The target is YjdM, a bacterial protein, and the binder is an antibody Fv directed at a site in its N-terminal portion.

Target sequence: MKPLPNCPKCNSEYTYEDGSILVCPECAHEWSLVAEAEQVEEEKVVKDANGSILKDGDAVTVIKDLKVKGSSSTLKIGTKVKSIRLVEGDHDIDCKIDGFGPMKLKSEFVKKA

Starting design: VH: QVQLQESGPGLVKPSETLSLTCTVSGFSVSSANWHWVRQAPGKGLEWLGVIRKGGSTNYNTPFTSRLTISVDTSKNQFSLKLSSVTAADTAVYYCARSDELAFDHWGQGTLVTVSS VL: EIVLTQSPDFQSVTPKEKVTITCRASQSVNNWLHWYQQKPDQSPKLLIKHVSELESGIPSRFSGSGSGTDFTLTINSLEAEDAATYYCQQFTRIPITFGQGTKLEIK

Here is the predicted structure of the unmutated complex.
């Protein structure tokens, strides 16, 4: 059996398992390798059409012509959006586009600039 | 020199709460991990639980609903309460300190009999 | 839960003989396996910690060995005062568990 990891706080070797938690009796630190993985998974990841990660404030470019609700105008491929905001829902990008005003886009129809 | 001494009633009626105190001398109760272990007459050792530095506890599975271990730093003591006792809880109860994950100091033990 | 099974449960032995007690774990344990001696009407006494580390004040006739699931306590030349019950114990995983005990008597 391989030894358990040392305490990440005080480096003591006298660590033991309590279910999915590791315990250090020297400094009383408790930690979980599973909780560290779950903490990483808490963040929702939104990706553009190319698989690049999008974040609030990013600039994007529209990659296909999109019909705008209530308008005879079409949002053309190549349109630049200076700043996005990630939101919940089927249209996961909130933005403001000159000439069209506030609107929502799908991340699959943009690419990070 | 570290010394541990159990105290409490030796006779408890069924359905009542067994309450024991371990008095620690020569060492601060806040600076170690403290355990309760019991031994039914003629039987082996059974770990009940621990109170760790920092106050967290862990209880052996059969006792999770009935057992409370706590610390009183002003009296340099830790204690056990076991609710809803039956004859099966008749045992010698030991308090113990762990160091480097071994039980290096034990109290003398106190017999608790659960009987009507 | 890690179950520790000792063998034998009981042994009657002649002074000066070598005695071997085994402890088998249901799962692999690391070095957090310990041995205790308990004489009648007394508290357990730590003999060996971390598989093979002899506790201060314990006679050198006692030794421990093993790894993984198989561990051994050895008394190389038994003395009358060694009549007692011996327990192995693991602290690798909560709940902490003890072997069922091995009682040694002197013939």
């Amino acid at each position: 059996m391989k030894p358990l990891p040392n305490c990440p706080k005080c480096n003591s070797e006298y660590t033991y398992e309590d279910g999915s938690i590791l315990v250090c009796p020297e400094c009383a630190h408790e930690w979980s390798l599973v909780a560290e993985a779950e903490q990483v998974e808490e963040e929702k990841v939104v990706k553009d059409a190319n698989g690049s990660i999008l974040k609030d404030g990013d600039a994007v470019t529209v990659i296909k012509d999109l019909k705008v609700k209530g308008s005879s105008s079409t949002l053309k491929i190549g349109t630049k959006v200076k700043s996005i905001r990630l939101v919940e829902g089927d249209h996961d990008i909130d933005c403001k586009i000159d000439g069209f005003g506030p609107m929502k886009l799908k991340s699959e129809f943009v690419k990070k600039a | 020199q570290v010394q541990l001494q159990e105290s409490g009633p030796g006779l408890v009626k069924p359905s009542e709460t067994l309450s024991l105190t371990c008095t620690v001398s020569g060492f601060s109760v806040s600076s170690a991990n403290w355990h309760w272990v019991r031994q039914a007459p003629g039987k082996g050792l059974e770990w009940l639980g621990v109170i760790r530095k920092g106050g967290s506890t862990n209880y052996n599975t059969p006792f999770t609903s009935r057992l409370t271990i706590s610390v009183d730093t002003s009296k340099n003591q830790f204690s056990l309460k076991l609710s809803s006792v039956t004859a099966a809880d008749t045992a010698v109860y030991y308090c113990a300190r762990s160091d480097e994950l071994a039980f290096d100091h034990w109290g003398q033990g106190t017999l608790v009999t659960v009987s009507s | 839960e890690i179950v520790l099974t000792q063998s034998p449960d009981f042994q009657s032995v002649t002074p000066k003989e070598k005695v071997t007690i085994t402890c088998r774990a249901s799962q692999s344990v690391n070095n957090w396996l310990h041995w205790y001696q308990q004489k009648p009407d007394q508290s357990p006494k730590l003999l060996i910690k971390h598989v093979s580390e002899l506790e201060s004040g314990i006679p050198s006739r006692f030794s421990g060995s093993g790894s993984g699931t198989d561990f051994t306590l050895t008394i190389n030349s038994l003395e009358a005062e060694d009549a007692a019950t011996y327990y192995c114990q693991q602290f690798t995983r909560i709940p902490i568990t003890f072997g069922q005990g091995t009682k040694l008597e002197i013939k």

The site combines strand residues Y16, E17, D18, V23, A28 and E30 with loop residues M1, L4, E13, Y14, T15, P25 and E26, so it offers two tyrosines amid many acidic side chains. Antibody residues are numbered sequentially along each chain. All structures and binding changes described here are computational predictions, not observations. Each mutant is compared with the working design, the best one so far, which at first is the starting design.

Q: Heavy-chain K53, in CDR-H2, hydrogen-bonds to the backbone of target P25 and E26. What does K53I do?

A: It is predicted to be harmless, but brings no gain, so lysine stays. Isoleucine only grazes target P25, E26 and A28. The lost hydrogen bonds apparently add little, perhaps because water can satisfy the same groups.

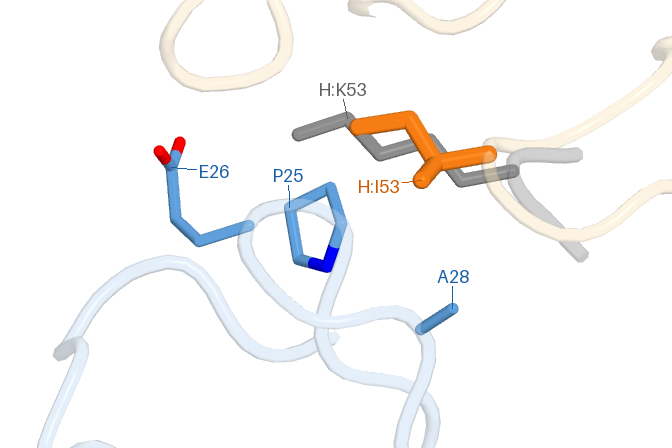
Heavy-chain K53I beside target P25, E26 and A28, with the old side chain in gray, the new one in orange and target residues in blue. Here and below, any dashes link polar atoms that lie close in one sampled model; the text counts only contacts that most of the models share.

Q: Light-chain S28, in CDR-L1, rests against target M1. How does S28G fare?

A: Binding is expected to stay about the same, and the working design is unchanged. Glycine has no side chain and keeps only a faint contact with M1, which suggests that the serine's packing matters little.

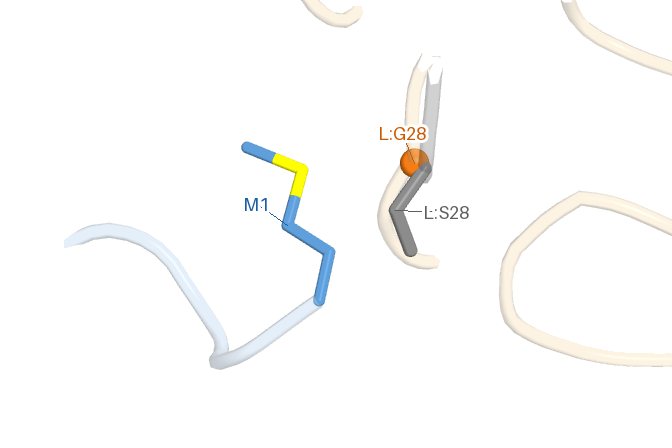
Light-chain S28G with target M1.

Q: Light-chain N30, also in CDR-L1, just brushes target M1 and L4. What comes of N30Y?

A: The mutation is predicted to be neutral and is not kept. Tyrosine lies against target M1, K2 and P3 and hydrogen-bonds to the K2 backbone, but light-chain S28 and T92 lose their packing with M1. The gains and losses may simply cancel.

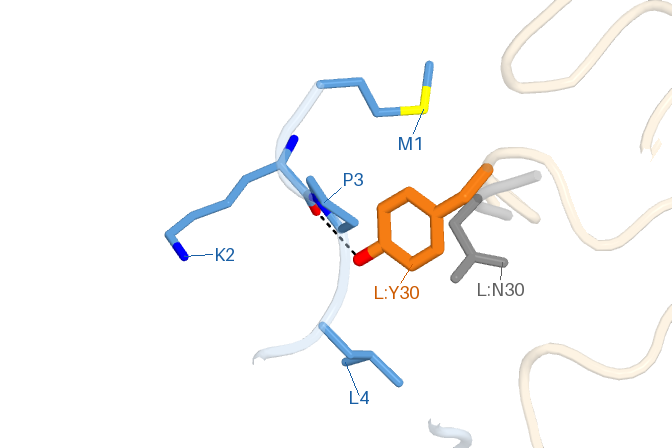
Light-chain N30Y with target M1, K2, P3 and L4.

Q: Heavy-chain E100, in CDR-H3, sits against target Y14. What happens when E100K reverses its charge?

A: This is expected to help, and the mutant becomes the working design. Lysine packs against Y14 as glutamate does, while light-chain T92 loses its packing with target M1. With no new contact to explain the gain, the likely cause is electrostatic: a positive side chain should suit this acidic site better than a negative one, even without a salt bridge.

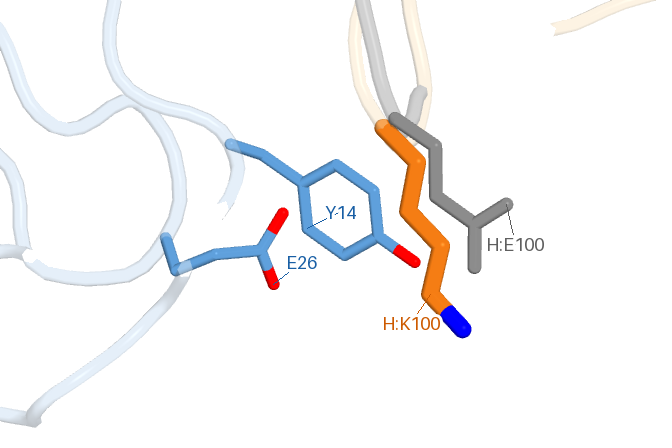
Heavy-chain E100K with target Y14 and E26.

Q: Light-chain I94, in CDR-L3, contacts target Y16 and D18, and its backbone hydrogen-bonds to that of target E17. What is the effect of I94L?

A: It is predicted to be helpful and joins heavy-chain E100K in the working design. Leucine keeps the same contacts, so these do not explain the difference. Because it branches farther from the backbone than isoleucine, it may fit the same space more comfortably.

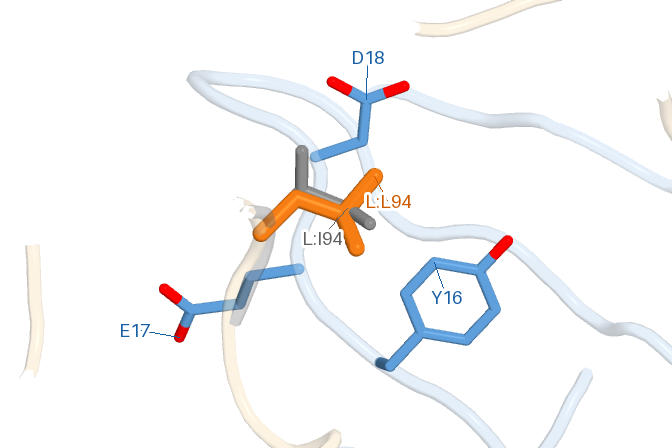
Light-chain I94L with target Y16, E17 and D18.

Q: Heavy-chain K53 still bonds to the backbone of target P25 and E26. What about K53W?

A: Tryptophan is expected to hurt, so lysine remains. The new residue hydrogen-bonds to the P25 backbone and lies against target E26, C27 and A28, but heavy-chain N33 loses its own bond to P25. Since isoleucine is tolerated, the cost probably comes from accommodating the large ring.

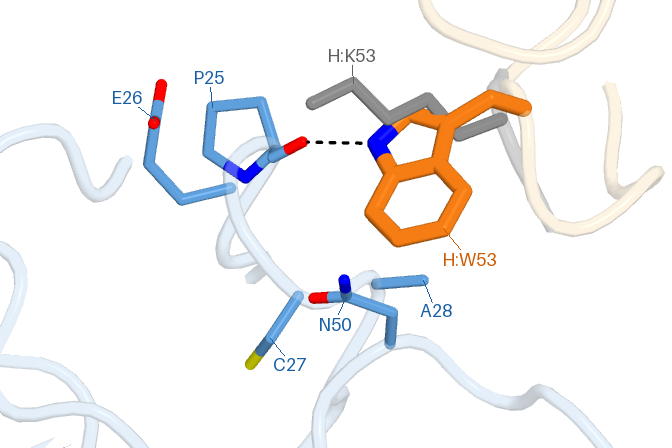
Heavy-chain K53W with target P25, E26, C27, A28 and N50, the old binder superimposed on the new pose.

Q: Light-chain R93, in CDR-L3, packs against target E17 and forms a salt bridge with it. How does R93G compare?

A: It is predicted to be very harmful and is set aside. The mutant cannot be placed reliably on the target, so its contacts are unknown. Glycine cannot form the salt bridge, and it may also loosen a loop whose neighboring residues bond to the E17 backbone.

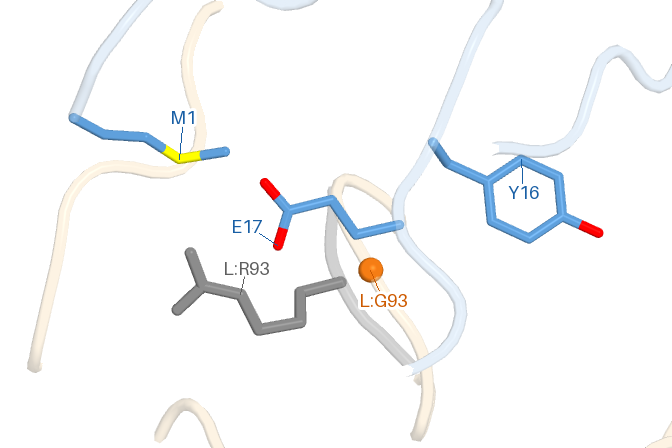
Light-chain R93G superimposed on the earlier design's pose, with target M1, Y16 and E17.

Q: Light-chain L94 touches target Y16 and D18 and shares a backbone hydrogen bond with E17. What does L94S do?

A: The mutation is expected to hurt, and leucine stays. Serine preserves the backbone bond and the D18 contact but no longer packs against Y16. A small polar side chain seems a poor substitute for hydrophobic cover of that ring.

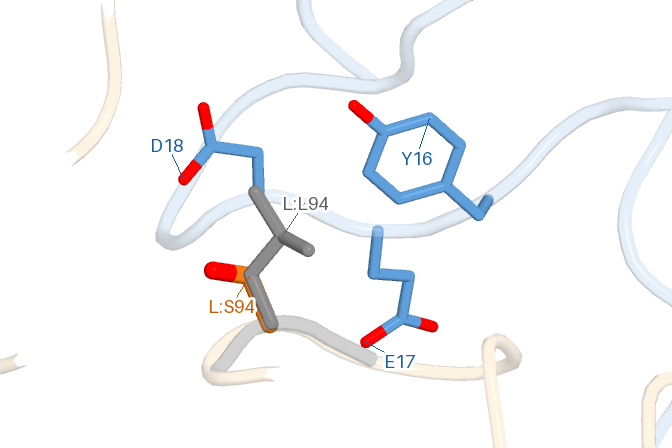
Light-chain L94S with target Y16, E17 and D18.

Q: Light-chain W32, in CDR-L1, lies against target E13 and Y14 and hydrogen-bonds to the T15 backbone. What follows from W32T?

A: This is expected to hurt badly, so tryptophan is retained. Threonine makes no lasting contact with the target. Light-chain S28 gains a bond to the target M1 backbone, but heavy-chain R52 loses its salt bridge to target D18, and heavy-chain S56 its hydrogen bond to target E30. The indole supplies both a broad surface and a hydrogen-bond donor, and the distant losses suggest that it also helps seat the whole Fv.

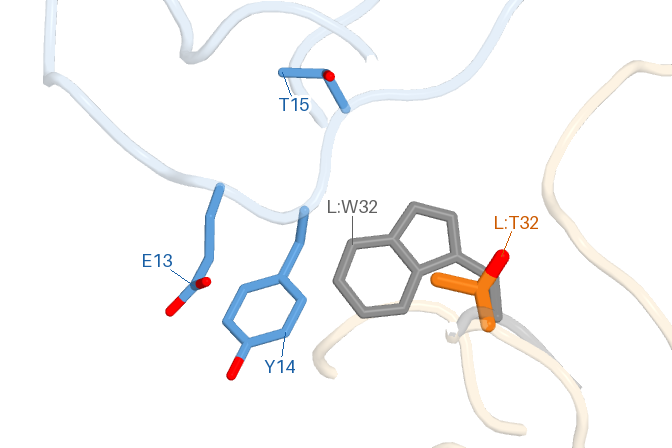
Light-chain W32T with target E13, Y14 and T15.

Q: What if K53P replaces the heavy-chain lysine that bonds to the backbone of target P25 and E26?

A: Proline is predicted to be harmful and is not adopted. It only skims target A28, while heavy-chain N33 gains packing against P25. Isoleucine gives up the same hydrogen bonds without penalty, so proline's constraint on the CDR-H2 backbone is the likelier cause.

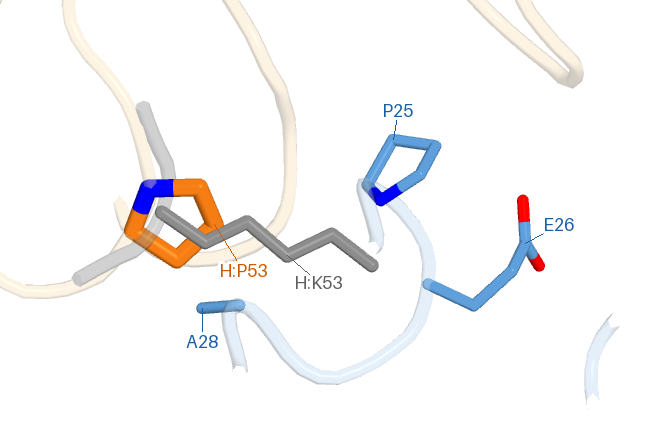
Heavy-chain K53P with target P25, E26 and A28.

Q: Light-chain F91, in CDR-L3, rests against target Y16. How does F91R fare?

A: It is predicted to be strongly harmful, and phenylalanine stays. The modelled complex is too uncertain to assign contacts. Arginine plausibly sacrifices aromatic packing and puts a charge where it is poorly solvated, so an acidic target need not welcome positive charge at every position.

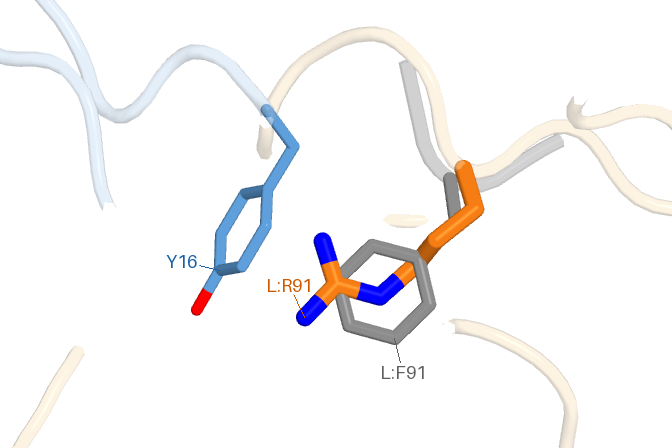
Light-chain F91R superimposed on the earlier design's pose, with target Y16.

Q: Light-chain L94 packs against target Y16 and D18 and pairs with the E17 backbone. What is the result of L94A?

A: Alanine is expected to hurt, leaving the working design as it is. Like serine, it keeps the E17 and D18 contacts and loses Y16. New packing by heavy-chain N33 against target P25, and by heavy-chain L101 against target T15, does not compensate. Being nonpolar is apparently not enough without the length to reach the tyrosine.

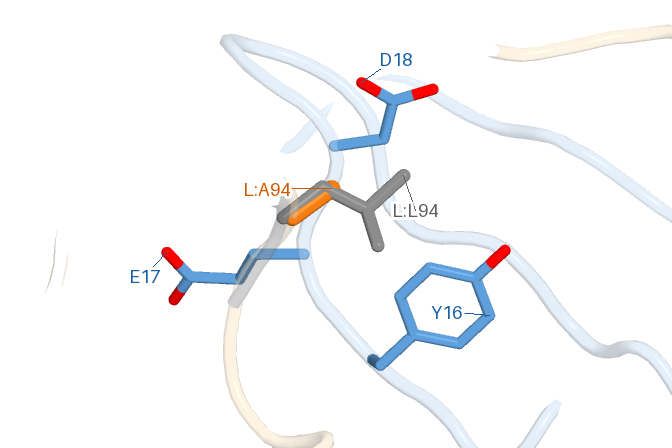
Light-chain L94A with target Y16, E17 and D18.

Q: Light-chain H50, in CDR-L2, sits against target Y14. What does H50R bring?

A: The change is predicted to be harmful, so histidine remains. Arginine keeps the packing, hydrogen-bonds to Y14 and forms a salt bridge with target E13, so the contacts do not account for the result. Possibly, ordering and desolvating the long side chain costs more than the new bonds return.

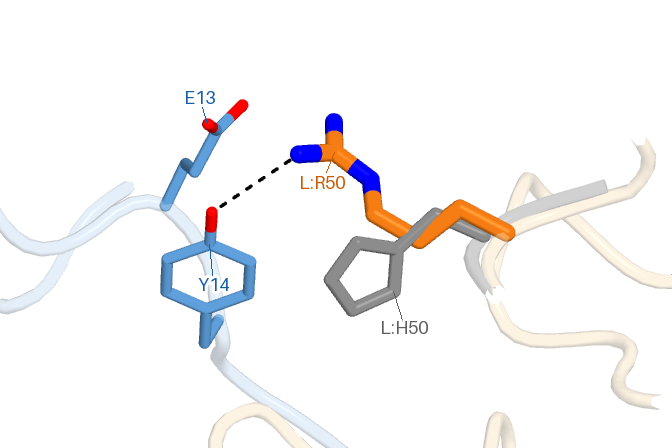
Light-chain H50R with target E13 and Y14.

Q: Light-chain V29, in CDR-L1, has no consistent contact with the target. What happens with V29I?

A: It is expected to help and is carried into the working design. Isoleucine itself only grazes target M1, but the adjacent light-chain S28 gains a hydrogen bond to the M1 backbone. The extra carbon may act indirectly, by adjusting how the loop sits.

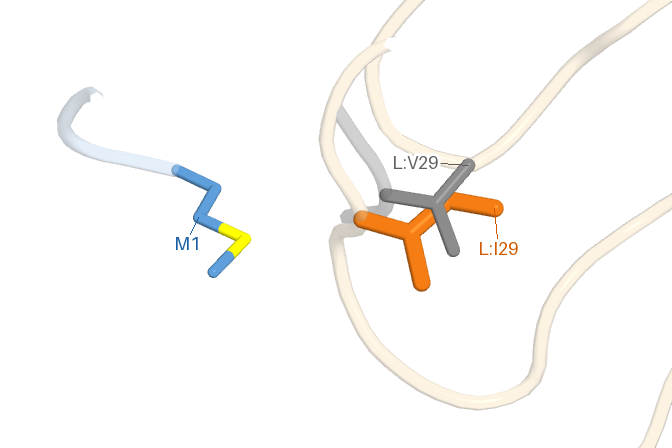
Light-chain V29I with target M1.

Q: In this working design, light-chain T92 of CDR-L3 packs against target M1 and shares a backbone hydrogen bond with target E17. How does T92L compare?

A: Leucine is predicted to be harmful here and is not kept. It retains those contacts and also reaches target L4, but light-chain S28 loses its bond to the M1 backbone. The larger side chain may nudge the target's N-terminus out of a favorable position.

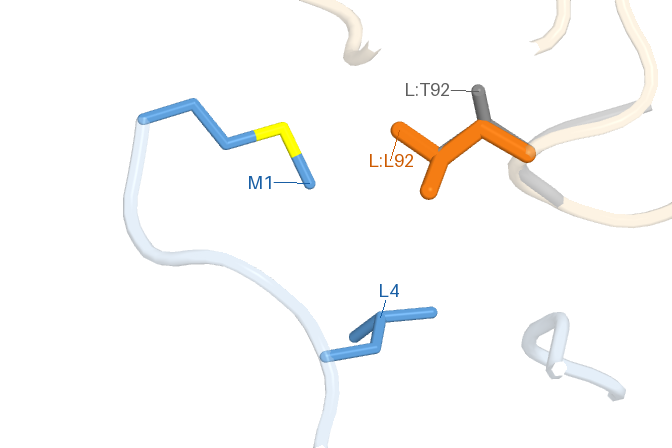
Light-chain T92L with target M1 and L4.

Q: Light-chain L94 still contacts target Y16 and D18 and bonds to the E17 backbone. What about L94H?

A: Histidine is expected to hurt greatly, and leucine stays. The backbone bond and D18 contact survive, but packing against Y16 is lost, as with serine and alanine. The larger penalty may reflect the added difficulty of fitting a rigid, polar ring into this space.

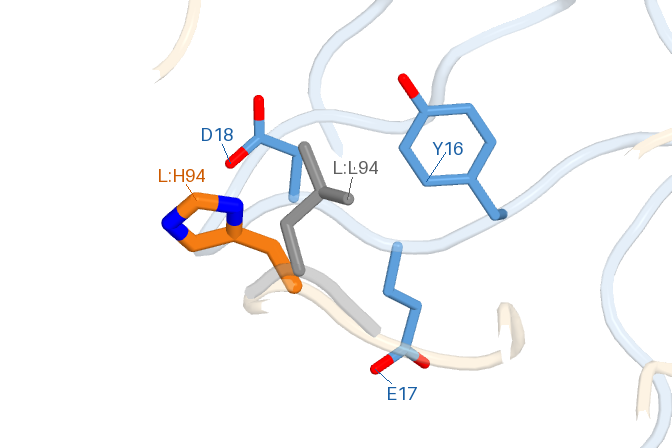
Light-chain L94H with target Y16, E17 and D18.

The best design overall carries heavy-chain E100K and light-chain V29I+I94L. It is predicted to bind far better than the starting design, with moderate confidence in the modelled interface.

Final design: VH: QVQLQESGPGLVKPSETLSLTCTVSGFSVSSANWHWVRQAPGKGLEWLGVIRKGGSTNYNTPFTSRLTISVDTSKNQFSLKLSSVTAADTAVYYCARSDKLAFDHWGQGTLVTVSS VL: EIVLTQSPDFQSVTPKEKVTITCRASQSINNWLHWYQQKPDQSPKLLIKHVSELESGIPSRFSGSGSGTDFTLTINSLEAEDAATYYCQQFTRLPITFGQGTKLEIK

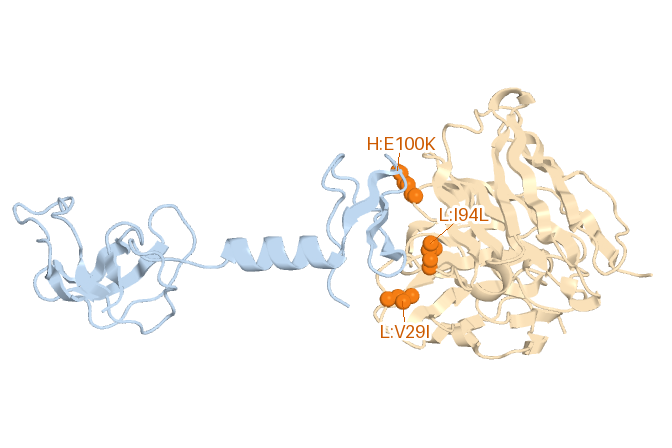
The whole final complex, with the target in pale blue, the binder in pale orange and the side chains that differ from the start as orange spheres.

The predictions favor a binder that covers target Y14 and Y16 with aromatic and aliphatic side chains. That means light-chain W32 against Y14, with histidine preferred to arginine at light-chain position 50, and light-chain F91 and L94 against Y16. They also favor positive charge at selected places: light-chain R93 opposite target E17, and lysine over glutamate at heavy-chain position 100. Isoleucine is preferred to valine at light-chain position 29, perhaps as support for the loop.

In the modelled complex, heavy-chain R52, S56 and N58 also engage the acidic pair D18 and E30 of the target, and heavy-chain L101 touches both tyrosines, although no mutant tests these residues.

The predictions argue against trimming light-chain W32 or R93, putting arginine at light-chain position 91, using small or polar residues at light-chain position 94, and placing tryptophan or proline at heavy-chain position 53. Extra contacts are no guarantee either: reaching farther along the target's N-terminus brings no predicted gain with light-chain N30Y and a predicted loss with light-chain T92L.